The difficulty of this site is that it offers a binder several kinds of surface at once. Acidic and basic side chains lie close to small polar ones, with greasy patches between them, so a binder has to satisfy charge, hydrogen bonding and nonpolar packing with a single face. The target is a SnoaL-like domain-containing protein from an unclassified member of the Halieaceae, and the binder is a 67-residue miniprotein.

Target sequence: MKLIHSTILSAMVAMAPLTVYAGHHESEKHAKPNLKNAVDQLMDAFEKESVAMFDDAMAKDSDMVTFGTDASERWVGFDEVRDSFAKQVSAFEVERIDTKSQVIKTSNSGEVAWFSQIVDWHISNNGKSQTVPGIRVTGVLEKRGEHWKIVQFHTSAPVQGQVVEY

Starting binder sequence: MKPGEKYKLIILKDVEEKKDKDGNTYYVGKYSIWYFNEEGLLVRPPELTEKTSKDPNSFPKIEIEEN

On the target, the site takes in the loop T69 to E73, helical residues including S84, K87 and A91, the strand segments I123 to N125 and Q130 to I135, and the loop A157 to Q160. Structures and outcomes alike were computed, with binding judged by a model's scoring of the interface, and nothing was measured. The starting binder had no reliably predicted placement on the target.

### Round 1: K13->Q

With the starting design as the baseline, K13->Q was predicted to lower affinity for the target. Residue 13 lies on the binder's first strand, and the mutation replaced a positive charge with a neutral amide. Neither version was placed reliably, so there were no contacts to explain the drop. The starting design remained the best so far.

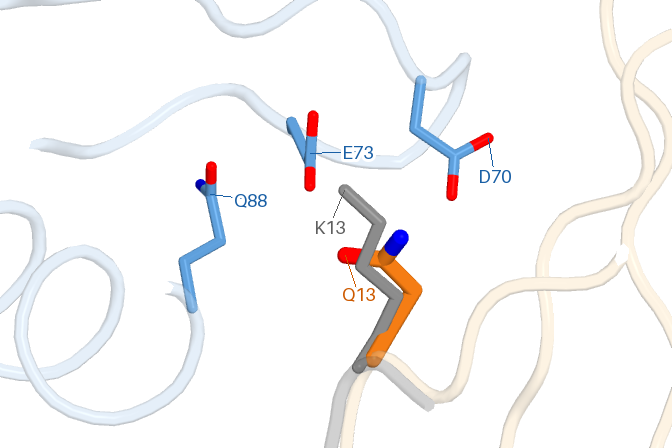
Binder mutation K13->Q, old side chain in gray and new one in orange, with target residues D70, E73 and Q88 in blue. Throughout, dashed lines are the polar contacts of just the one model drawn; a bond that most other predictions lack is treated as absent in the text.

### Round 2: L48->E

L48->E was expected to improve binding, and it became the best design so far. L48, on the binder's third strand, had no dependable contacts. In the new model E48 hydrogen-bonded to the target's S72 and lay against D70 and S72. The polar side chain probably suited S72 better than leucine could, although its negative charge sat uncomfortably near that of D70.

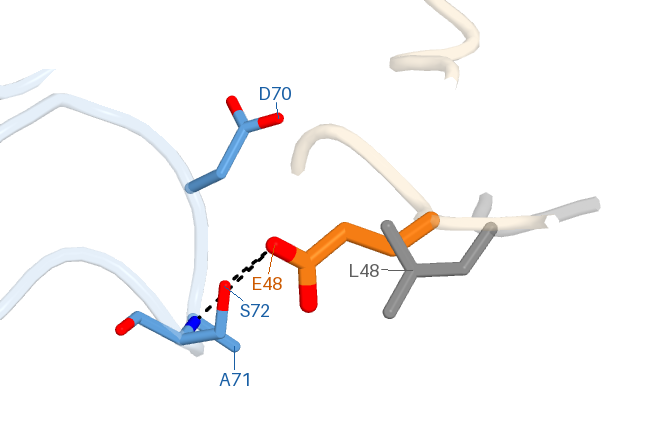
Binder mutation L48->E beside target residues D70, A71 and S72.

### Round 3: E48->L/T49->I

The E48->L/T49->I variant was predicted to bind the target less tightly than the best design so far, which was kept. This pair put leucine back at position 48 and made its neighbor greasy too. E48 had been hydrogen-bonded to the target's S72, while T49 had no steady contact. The variant lost its reliable placement. Leucine cannot replace that side-chain hydrogen bond, a likely part of the loss, but the pair does not separate the two effects.

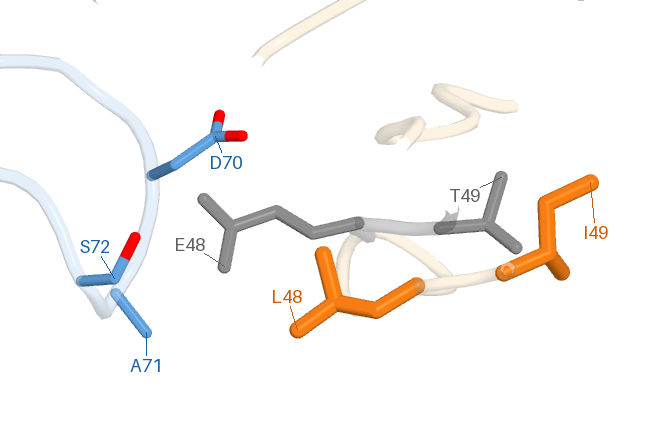
Binder mutations E48->L/T49->I, with target residues D70, A71 and S72.

### Round 4: P45->W

The P45->W variant's predicted grip on the target was much looser than before, so the mutation was not carried forward. P45 sits in a binder loop, where it rested against the target's V159. With tryptophan there, the confident placement disappeared. The much larger side chain may not have fitted in the space proline had occupied.

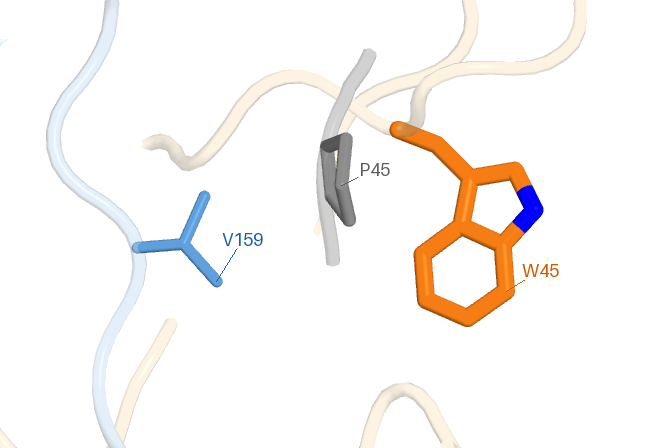
Binder mutation P45->W, laid onto the earlier design's pose, near target residue V159.

### Round 5: K61->L

Measured against the best design so far, K61->L was predicted to lower affinity, and K61 stayed. This loop residue of the binder had lain along the target's A91 and F92. L61 still met A91 but no longer F92. The shorter side chain probably covered less of this patch, and it gave up lysine's charge as well.

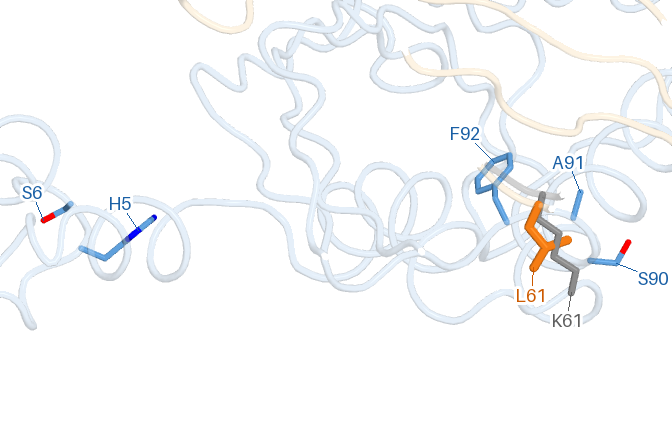
Binder mutation K61->L, with target residues H5, S6, S90, A91 and F92.

### Round 6: K13->R

K13->R was expected to leave binding about as it was, and the best design so far was unchanged. K13 now had a defined role, forming salt bridges with the target's D70 and E73 and touching I8. R13 kept both salt bridges and added a hydrogen bond to Q88, but lost I8. Preserving the positive charge probably explains why so little changed.

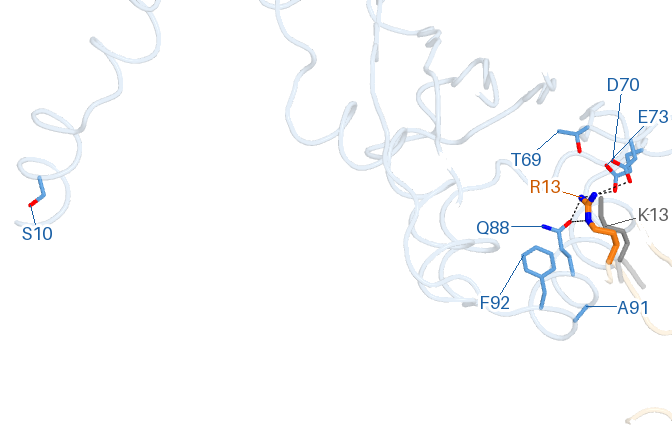
Binder mutation K13->R, with target residues S10, T69, D70, E73, Q88, A91 and F92.

### Round 7: D14->E

Taken alone, the D14->E variant was predicted to bind the target more tightly than the best design so far, and it took that place. D14, on the binder's first strand, had paired with the target's K87. E14 stayed against K87, though without a salt bridge in the model, and gained a hydrogen bond to S84. The longer acid probably reached S84 more easily. Elsewhere, the binder's I11 met I123 and K61 paired with E93, while I62 let go of F92.

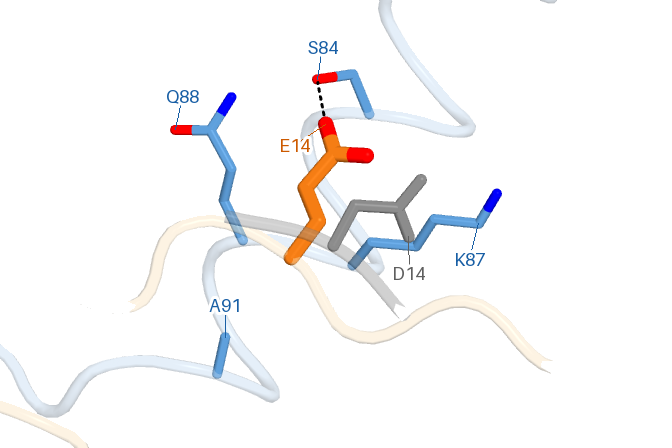
Binder mutation D14->E, with target residues S84, K87, Q88 and A91.

### Round 8: P46->R/E48->K

The predicted grip of the P46->R/E48->K variant was far looser than before, and neither mutation was kept. P46, in a binder loop, had made only light contact with the target's T69, D70 and A157. E48 was hydrogen-bonded to S72, through both its side chain and its backbone. Reliable placement was lost. K48 would have removed the charge clash with D70, so charge alone does not explain the result, and the two mutations cannot be separated.

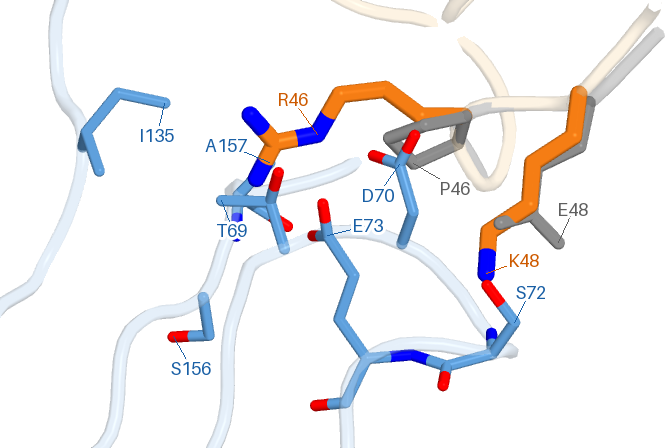
Binder mutations P46->R/E48->K, laid onto the earlier design's pose, with target residues T69, D70, S72, E73, I135, S156 and A157.

### Round 9: L9->I

With the best design so far as the baseline, L9->I was predicted to keep affinity about level, and L9 stayed. On the binder's first strand, both L9 and I9 rested against the target's Q130. The two side chains are equally greasy and similar in size, which fits the small effect. The binder's I64 gained contact with K128, while K61 lost its salt bridge with E93.

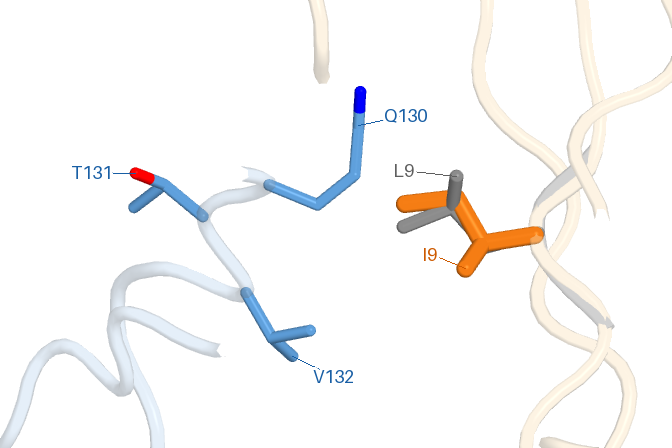
Binder mutation L9->I, with target residues Q130, T131 and V132.

### Round 10: L9->R

L9->R was expected to weaken binding severely, and it was dropped. L9's contact with the target's Q130 vanished along with the confident placement. Where isoleucine had been tolerated, a long, charged side chain was not, probably because this spot suits a compact nonpolar group.

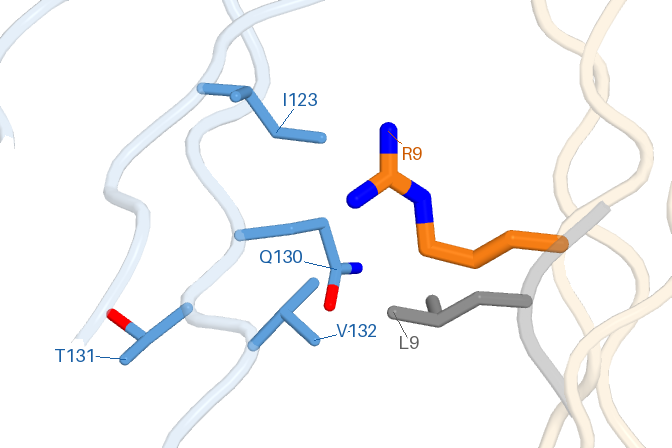
Binder mutation L9->R, with target residues I123, Q130, T131 and V132.

### Round 11: K61->Y

Taken alone, the K61->Y variant was predicted to bind the target far less tightly than the best design so far, which kept its lysine. K61 had formed a salt bridge with the target's E93. Tyrosine has no positive charge with which to replace it, and the variant had no reliable placement.

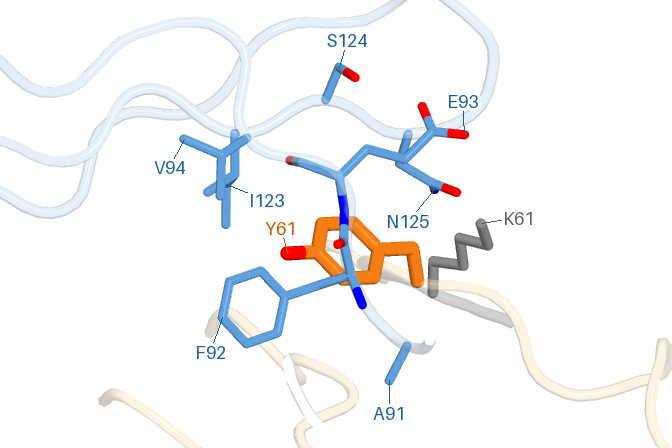
Binder mutation K61->Y, laid onto the earlier design's pose, with target residues A91, F92, E93, V94, I123, S124 and N125.

### Round 12: G40->M/K61->W

The predicted grip of the G40->M/K61->W variant was much looser than before, and the best design so far stood. G40, in a binder loop, only grazed the target's P133, while K61 was paired with E93. Neither replacement had a dependable contact. Tryptophan, like tyrosine, cannot supply the lost charge, but the added bulk at position 40 may have contributed.

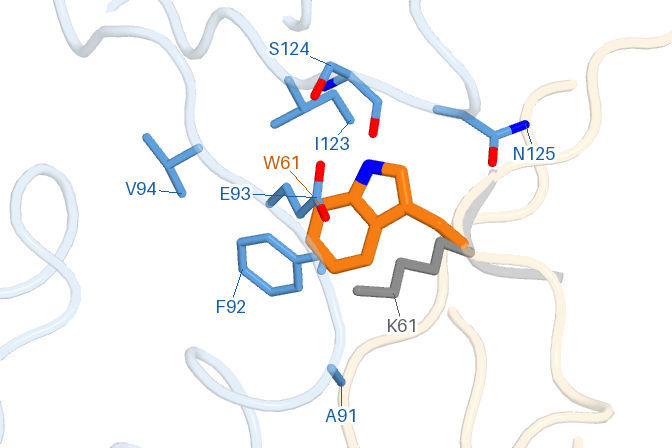
Binder mutation K61->W, laid onto the earlier design's pose, with target residues A91, F92, E93, V94, I123, S124 and N125.

### Round 13: E16->L/K61->P

Against the best design so far, E16->L/K61->P was predicted to lower affinity, and it was set aside. On the binder's first strand, L16 met the target's K87 more fully than E16 had. P61 touched F92 but could not keep the salt bridge with E93. That lost charge may have outweighed the added packing, though the pair leaves the blame unassigned.

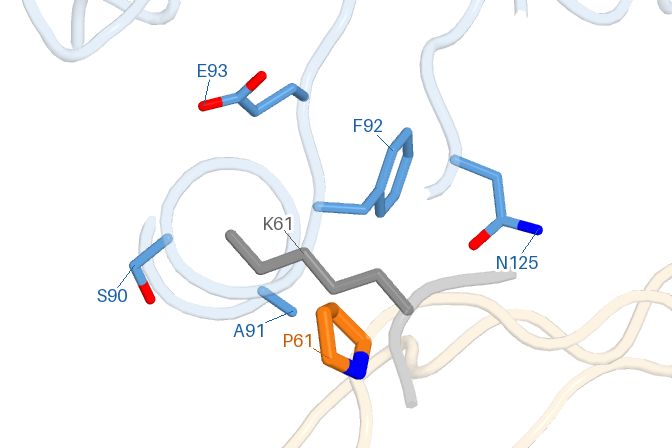
Binder mutation K61->P, with target residues S90, A91, F92, E93 and N125.

### Round 14: F36->L

F36->L was expected to weaken binding by a large margin, so phenylalanine stayed. F36, on the binder's second strand, had touched the target's P133 only lightly, and L36 leaned on Q130 instead. Three contacts elsewhere were lost: I11 with I123, E14 with S84, and I64 with Q130. The smaller, non-aromatic side chain probably supported this region less well.

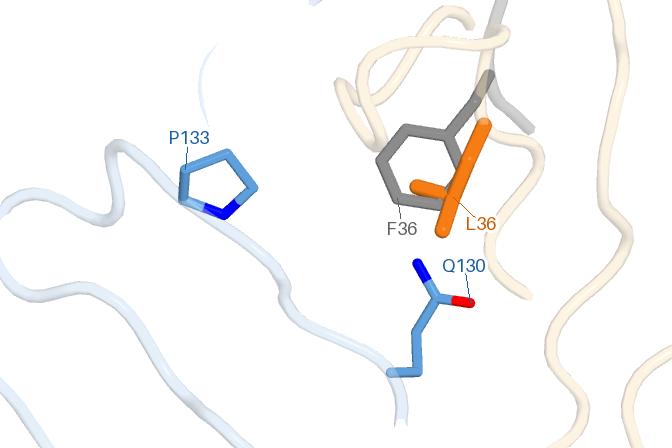
Binder mutation F36->L, with target residues Q130 and P133.

### Round 15: L41->I

Taken alone, the L41->I variant was predicted to bind the target less tightly than the best design so far, and it was not kept. In this binder loop, both side chains sat against the target's Q160. The binder's N37 even gained a hydrogen bond to Q160, while K61 lost its salt bridge with E93. These contacts do not clearly account for the drop.

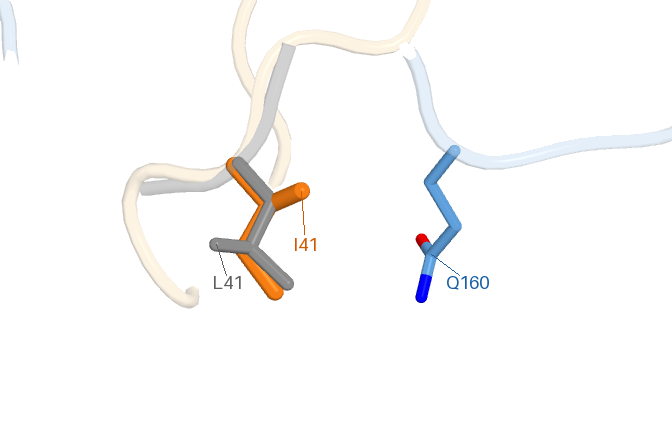
Binder mutation L41->I, with target residue Q160.

### Round 16: I11->Y

The I11->Y variant's predicted grip on the target was looser than before, and I11 was retained. I11, on the binder's first strand, had nestled against the target's F92 and I123, whereas Y11 kept only F92. E14 lost its hydrogen bond to S84, K61 its salt bridge with E93, and E48 its packing against S72 as it came near the like-charged E73. The bulkier tyrosine probably disturbed its surroundings.

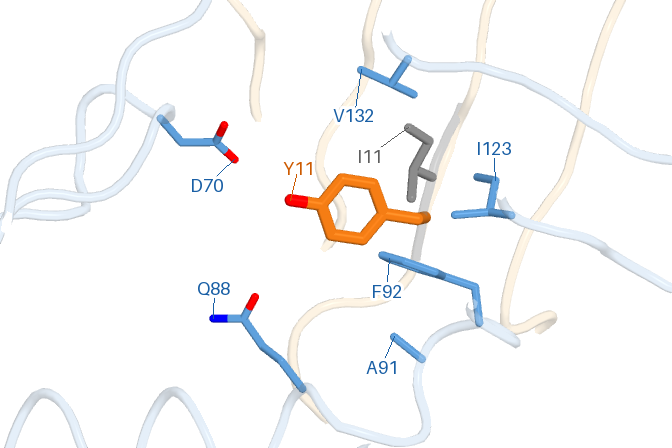
Binder mutation I11->Y, with target residues D70, Q88, A91, F92, I123 and V132.

### Round 17: G40->N/I62->V

With the best design so far as the baseline, G40->N/I62->V was predicted to raise affinity, and both mutations were carried forward. N40 grazed the target's P133 much as G40 had. On the binder's fourth strand, V62 kept I123 and N125 but lost contact with S124 and a backbone hydrogen bond to N125. F36 now met P133 more firmly, which may have helped, but the contacts do not settle which mutation mattered.

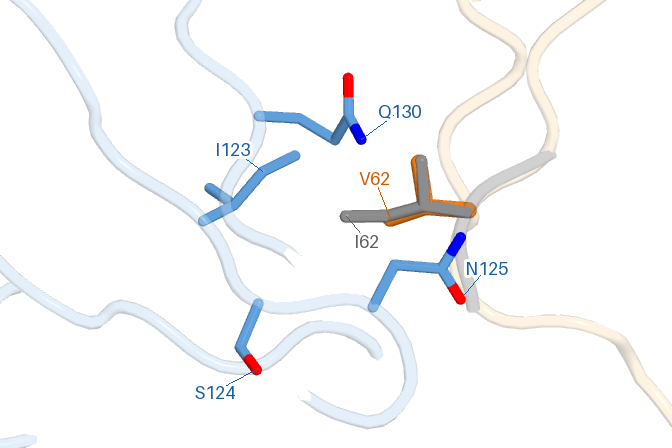
Binder mutation I62->V, with target residues I123, S124, N125 and Q130.

### The final design

The last variant was the best overall, and was predicted to bind far better than the starting design. It carries L48->E, D14->E, G40->N and I62->V, and its placement on the target was confidently predicted.

Final binder sequence: MKPGEKYKLIILKEVEEKKDKDGNTYYVGKYSIWYFNEENLLVRPPEETEKTSKDPNSFPKVEIEEN

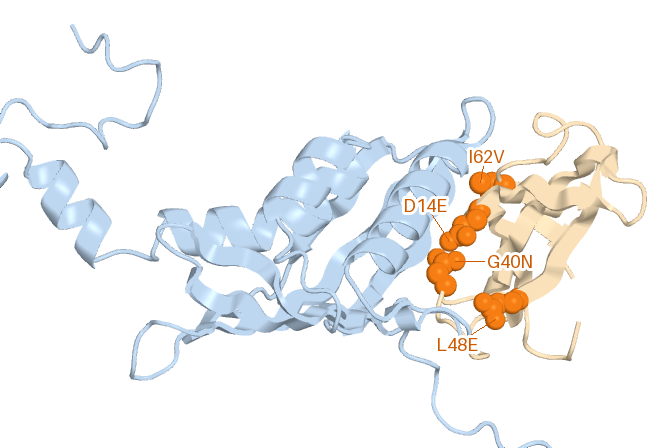
The whole final complex, with the target in pale blue, the binder in pale orange, and side chains that differ from the start shown as orange spheres.

### What this target wants from a binder

The predictions favor a binder that matches charge and polarity at the edges of the site and stays nonpolar where strands and loops meet. At position 13 they favor a positive charge facing the target's D70 and E73: arginine matched lysine, while glutamine did worse, though that test came before any reliable placement. At position 14, glutamate was preferred to aspartate near S84 and K87. At position 48, glutamate beat leucine beside S72 despite the nearby D70; lysine was tested only alongside a change at P46.

Position 9 favors a compact aliphatic side chain against Q130, with arginine strongly disfavored. Isoleucine was preferred to tyrosine at position 11, phenylalanine to leucine at 36, leucine to isoleucine at 41, and proline to tryptophan at 45. Lysine is the safest choice at 61, since leucine and tyrosine both did worse alone, as did tryptophan and proline in pairs. Its salt bridge with E93 came and went between models, however, so that contact may not be the whole reason.

The gain from N40 and V62 belongs to the pair. W34 and L42 also contribute nonpolar contacts in the final model, around V132, I135, A157 and V159, but neither was varied. What the predictions most clearly advise against is a charged side chain at position 9, a bulky aromatic at 45 or 61, and the loss of the aromatic ring at 36.